# Fitting a minibinder to a Psychroflexus RNA ligase

A tryptophan sits on a strand of the 2'-5' RNA ligase from Psychroflexus, in a site it shares with arginines, histidines and hydrophobic side chains. A 69-residue minibinder is modelled against this surface, using three helices and the loop between the second and third.

Target sequence: MSMYFIALIPQDELKAGITALKKEMAERFDSSHALRLPPHITLQIPFNVEDEKESEFITTLEKFTKQQTAFRVVLSGFGSFRASVIYIDVLHPQPIVKLHEQLLEVTRDLIEEKPEGEKKEMNPHITIAYRDLSKDKFNEAWAEFSRRSFEEIFVADRLFLLKHNGKTWDILKEFEMKAVD

Starting binder: MLSEELRELAEEFREMLREKGAKPVGFQNAFLDLVRFFHSKYGISYFIDPDLARELAENDEEIRRYFGI

The predicted pose of the binder on its target:
Amino acid sequence: MSMYFIALIPQDELKAGITALKKEMAERFDSSHALRLPPHITLQIPFNVEDEKESEFITTLEKFTKQQTAFRVVLSGFGSFRASVIYIDVLHPQPIVKLHEQLLEVTRDLIEEKPEGEKKEMNPHITIAYRDLSKDKFNEAWAEFSRRSFEEIFVADRLFLLKHNGKTWDILKEFEMKAVD
Amino acid sequence: MLSEELRELAEEFREMLREKGAKPVGFQNAFLDLVRFFHSKYGISYFIDPDLARELAENDEEIRRYFGI
Repeated sequence: MSMYFIALIPQDELKAGITALKKEMAERFDSSHALRLPPHITLQIPFNVEDEKESEFITTLEKFTKQQTAFRVVLSGFGSFRASVIYIDVLHPQPIVKLHEQLLEVTRDLIEEKPEGEKKEMNPHITIAYRDLSKDKFNEAWAEFSRRSFEEIFVADRLFLLKHNGKTWDILKEFEMKAVD
Repeated sequence: MLSEELRELAEEFREMLREKGAKPVGFQNAFLDLVRFFHSKYGISYFIDPDLARELAENDEEIRRYFGI
């Protein structure tokens, strides 16, 4: 049984720009852990799939994604969580929330877990610092980042399936959506 | 080694395990429960990193038992 998650990942130019923000967090605020993964919005949090069902799961994702139309993601400003996480916020997140809900419905019979009640609505975001951001460094960074402008747009045109290799997450496969027409 | 914030998150998870009468399920299932718990509660994917989850479990005996480590 292996672990996976599903993400949206910005295109190369914006990816590089957000990676530079993660490097700034490392250089100025001693928080480098977020550099272990490319910039991403988590669409589906980690889940198990039986090894024998991996091919069926990939086929299901491919069929699902082919029915989805690419859409714009607007990144706007920064947010924080519990004085320990800083992230880039998503403006007008409903297209991502809808995609997430539809994905859950299609995949629920292939994963080892089912959604539970009391679920808070998904909060799409791109984390730039977490885990190794001390409270003092958080306060220094947030005093600046809470007022700092970040305004970017990318086209979400594919899903990324990541698989855990025992040490880190590898991109296993990309699934293309329909172009905007 | 756990920050104050991580210790507080561990306490929230431990309380949930007690309330549900949770029995040990092994590392991989416990990791997924941890991620789902915080995502459900706060809407974020804070514990997407199994190494972080292991560190949290290793610093709390009750959580460690739940993880089977």

All structures and changes in binding described here are computed, and none has been checked by measurement. Each variant is built on, and compared with, the best design so far: the incumbent.

## 1. L9Q + S45N

The binder's L9, in helix 1, rests against target R82, while its loop residue S45 packs and hydrogen-bonds with target T42. Replacing both is predicted to diminish binding. Q9 still meets R82, and N45 touches target T42 and I45 but lacks the hydrogen bond. That loss may matter, though the replacements cannot be judged separately.

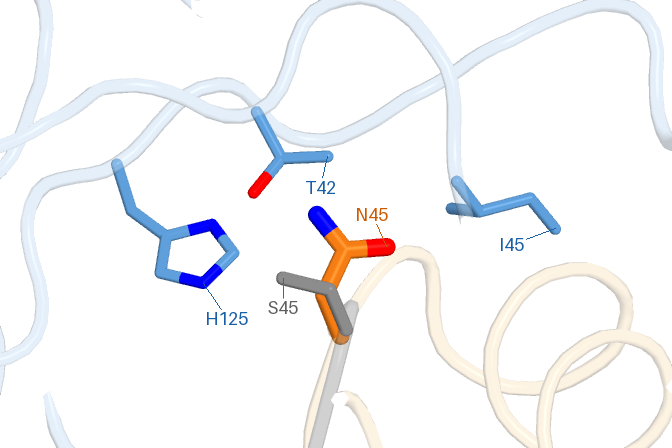
S45N beside target T42, I45 and H125, with the old side chain in gray, the new one in orange and target residues in blue. Here and below, any dashes link polar atoms that lie close in one sampled model; some don't hold up in repeat predictions, and the text doesn't count them.

## 2. L32S + S40T

In binder helix 2, L32 lies across target P46, F47 and N48, and S40 grazes target E118 and K120. This variant underperforms in silico. S32 trades the leucine's packing for hydrogen bonds to target N48 and E113, while T40 stays peripheral. Binder G43 also loses its backbone hydrogen bond to target N123, so the cost may lie partly in a disturbed loop.

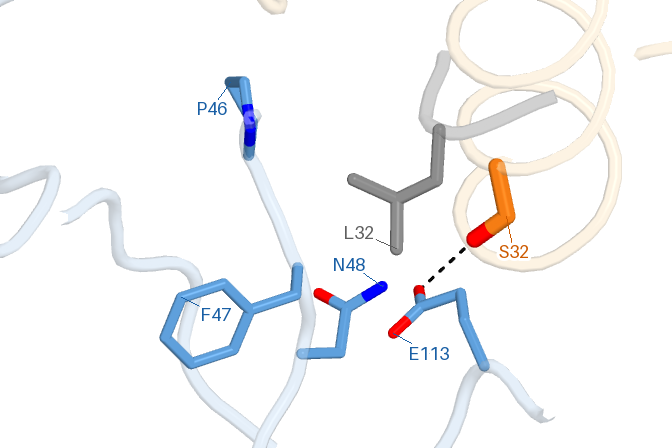
L32S with target P46, F47, N48 and E113.

## 3. L52Y

L52, in binder helix 3, leans on target R131. With tyrosine here, the variant ranks far higher and becomes the incumbent.

Y52 packs on the same arginine, and its neighbours gain contacts: binder D49 hydrogen-bonds to target Y130, and binder D51 forms a salt bridge with R131. Binder Y46 also shifts from target Y130 to F81. An aromatic ring suits arginine's flat, charged end, and it may hold R131 where the binder's acids can reach it.

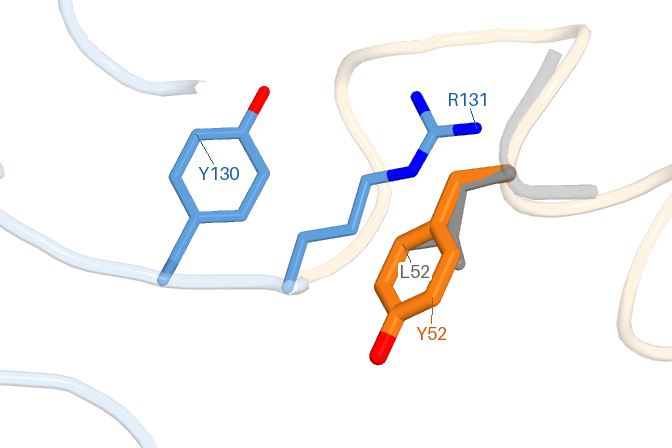
L52Y with target Y130 and R131.

## 4. P50Q

At the start of helix 3, binder P50 nestles against target M3, H164 and the tryptophan, W169. The glutamine variant is less likely to bind, by the model. Q50 retains only M3, and the salt bridge from binder E55 to target R131 disappears. Proline probably supplies both a compact packing surface and a rigid start to the helix.

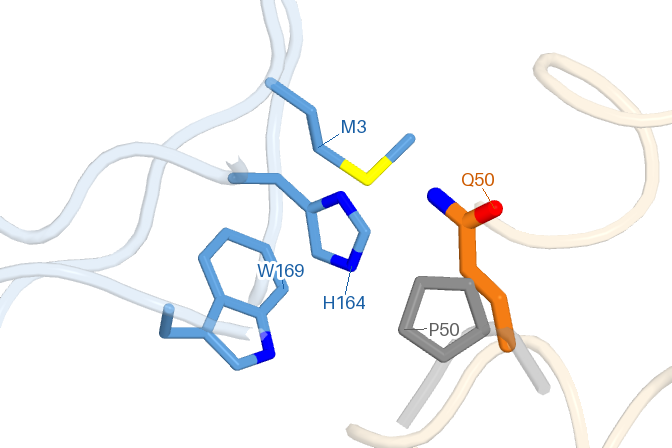
P50Q with target M3, H164 and W169.

## 5. K41Y

Binder K41, in helix 2, only brushes target K120. Tyrosine at this position is predicted to be damaging. Y41 is just as marginal, while packing fades between binder R36 and target E113, and between binder S45 and target T42. The residue's own contacts do not explain the result.

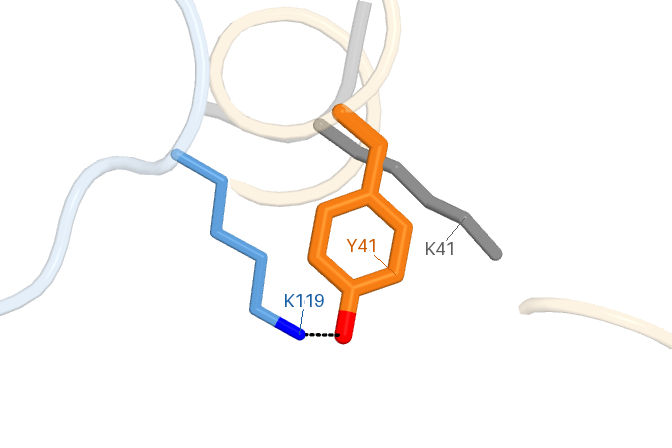
K41Y near target K119.

## 6. E8G + Y42F

Both binder residues engage target R82: E8 by a salt bridge from helix 1, and Y42 by a hydrogen bond from helix 2, where it also packs on target F81. The pair of replacements ranks lower. G8 makes no lasting contact, and F42 packs on F81 and R82 without a hydroxyl to bond with. The lost polar contacts, or glycine's tendency to loosen a helix, could be responsible.

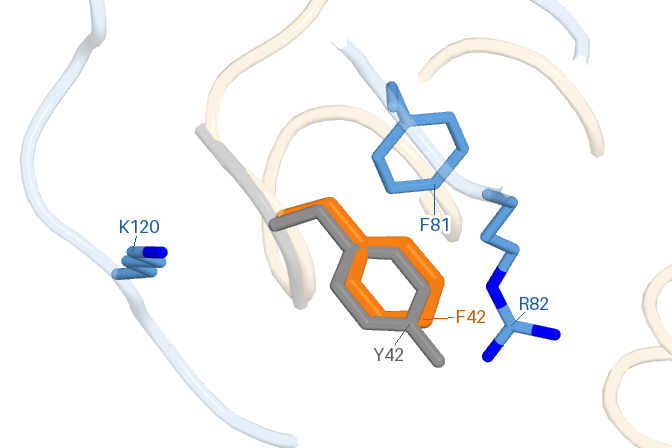
Y42F with target F81, R82 and K120.

## 7. L9P + L32Y

Binder L9 contacts target R82, and binder L32 covers target P46, F47 and N48. The model expects this combination to diminish binding. P9 hardly reaches R82. Y32 packs on target F47 and E113 and bonds to the latter's backbone, while binder R36 loses its salt bridge to E113. Proline may distort helix 1, or tyrosine may crowd out R36.

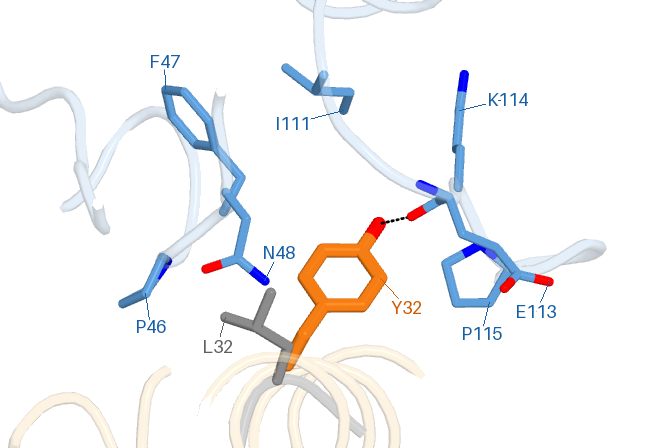
L32Y with target P46, F47, N48, E113 and their neighbours.

## 8. L32Q

Here the binder leucine over target P46, F47 and N48 is replaced alone. The change is predicted to be tolerated, and the incumbent stays. Q32 hydrogen-bonds to the backbone of N48, and binder Q28 adds bonds to target M1 and N48. These may offset the lost packing, so leucine's absence alone need not explain variants 2 and 7.

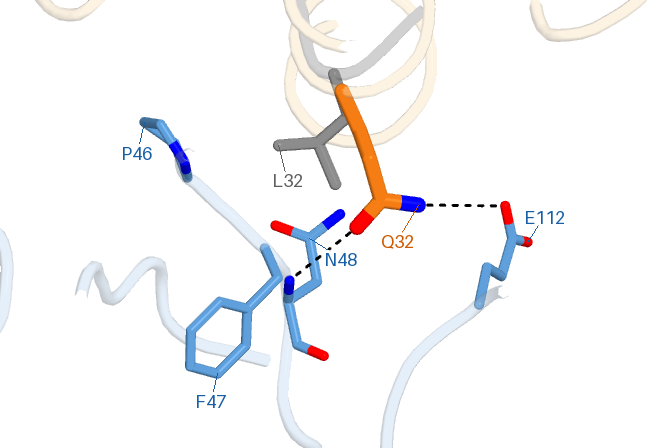
L32Q with target P46, F47, N48 and E112.

## 9. E8K

This replacement reverses the charge of binder E8, a salt-bridge partner of target R82. The variant ranks about level with the incumbent. K8 makes only glancing contact with R82, so the bridge seems dispensable, perhaps because binder E12 pairs with the same arginine.

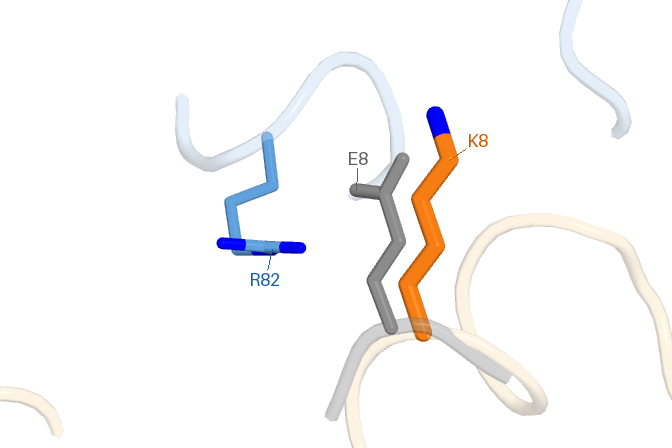
E8K beside target R82.

## 10. N29Q

From helix 2, binder N29 hydrogen-bonds to target N48. Lengthening it to glutamine leaves predicted binding essentially unchanged. Q29 instead packs and hydrogen-bonds with target E113, apparently exchanging one polar partner for a comparable one.

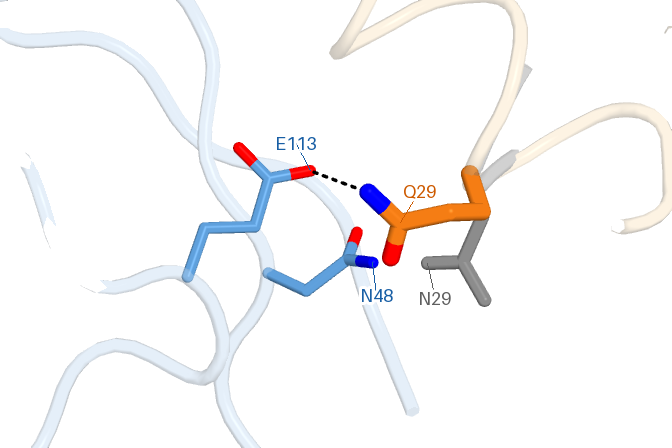
N29Q with target N48 and E113.

## 11. D51Y

Binder D51, in helix 3, forms salt bridges with two target arginines, R36 and R131. The tyrosine variant underperforms badly in silico. Y51 turns to target K167 and the backbone of G166. Binder D49 picks up target R36 but loses its bond to Y130. A bulky, neutral ring is probably a poor substitute for a small acid between two positive charges.

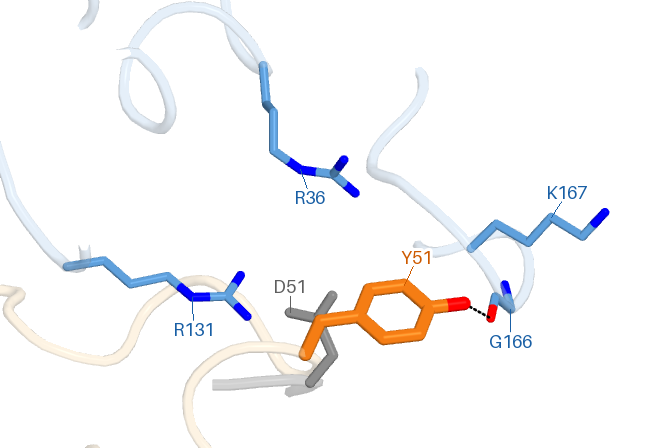
D51Y with target R36, R131, G166 and K167.

## 12. H39F + I48H

Binder H39, in helix 2, touches target I45. In the binder's loop, I48 packs on target F5, P46 and Y130, and its backbone bonds to W169. Together these replacements are predicted to boost binding, and both pass into the new incumbent.

F39 spreads across target I45, H100 and M122, a largely hydrophobic patch suited to a phenyl ring. H48 keeps F5, P46 and the W169 bond, and exchanges Y130 for packing and a hydrogen bond with target T42. Either replacement, or both, could account for the gain.

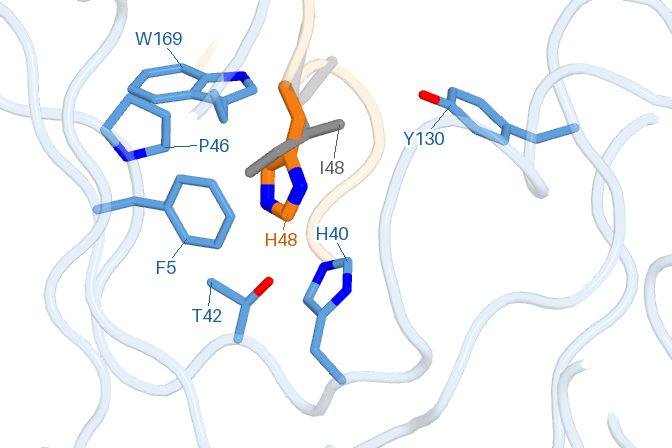
I48H with target F5, H40, T42, P46, Y130 and W169.

## 13. E5F + L9F

In binder helix 1, E5 rests on target S84 and K135, and L9 on target R82. Two phenylalanines are predicted to be tolerated, without displacing the incumbent. Binder F5 settles on target F81 and R82, while F9 has no stable partner. Salt bridges from binder E4 and E12 vanish, as does Y42's bond to R82. New aromatic packing may balance these losses.

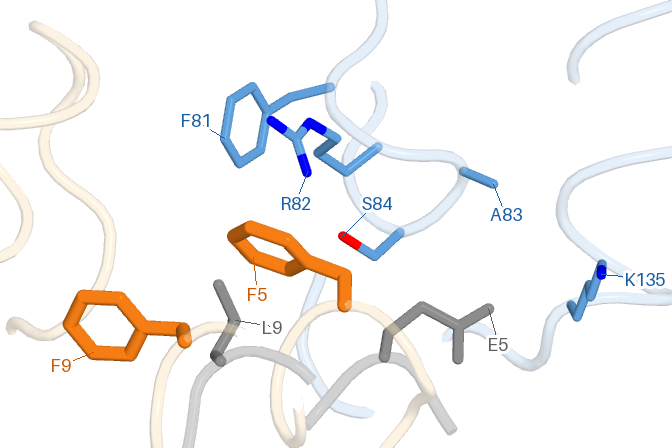
E5F + L9F with target F81, R82, A83, S84 and K135.

## 14. Y52M + E55K

Both helix 3 residues of the binder address target R131, Y52 by packing and E55 by a salt bridge. This variant is much less likely to bind, by the model. M52 still touches R131, but K55 loses contact. The D49 bond to target Y130 and the D51 bridge to R131, which arrived with the tyrosine, both go. Losing the ring and placing a positive charge near the arginine may each contribute.

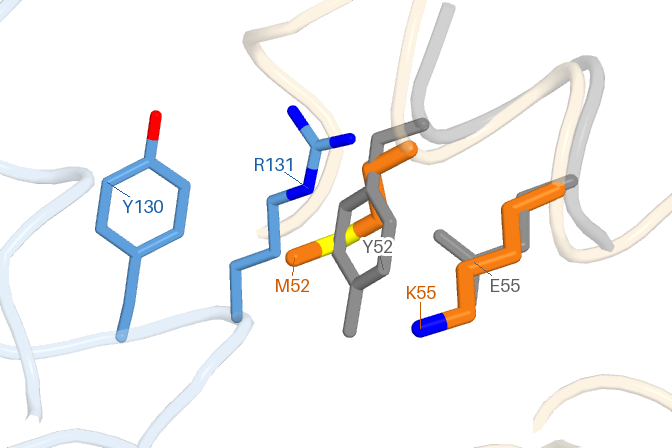
Y52M + E55K with target Y130 and R131.

## 15. E8D

Aspartate shortens binder E8, which pairs with target R82, while keeping its charge. The ranking scarcely moves, and the incumbent stands. D8 falls almost out of reach of R82, again suggesting that this salt bridge contributes little.

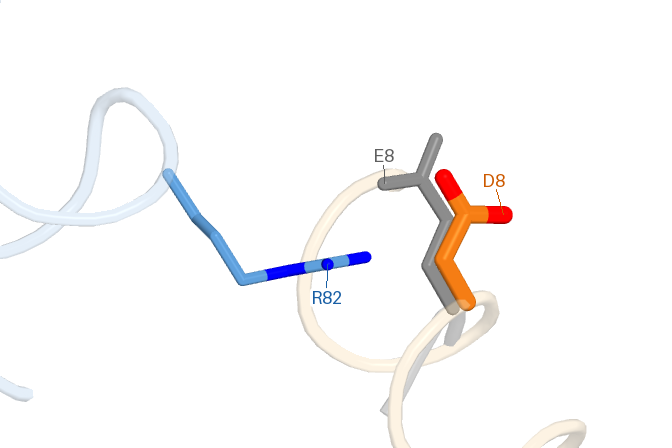
E8D beside target R82.

## The final design

The best design is variant 12, carrying H39F + I48H + L52Y. It ranks far higher than the start, and its interface is predicted with confidence.

Final binder: MLSEELRELAEEFREMLREKGAKPVGFQNAFLDLVRFFFSKYGISYFHDPDYARELAENDEEIRRYFGI

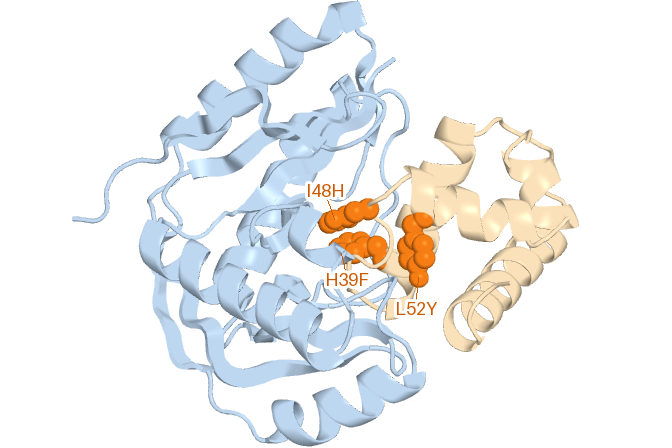
The final complex, with the target in pale blue, the binder in pale orange and the changed side chains as orange spheres.

## What this target wants

Above all, the predictions favor an aromatic ring and acids around target R131: binder Y52 for packing, D49, D51 and E55 for salt bridges, and D51 also reaching target R36. They favor proline at binder position 50, against target M3 and H164. They also favor, as a pair, a hydrophobic ring at 39 facing target I45, H100 and M122, and a hydrogen-bonding ring at 48 facing target T42.

Helix 1 looks more forgiving, accepting lysine or aspartate at 8, or phenylalanines at 5 and 9 together. Binder positions 29 and 32 each accept glutamine.

The predictions argue against tyrosine at 41 or 51, glutamine at 50, and especially Y52M + E55K. Glycine or proline within helix 1 and replacements at binder S45 or Y42 also merit caution, though each appears only alongside another change.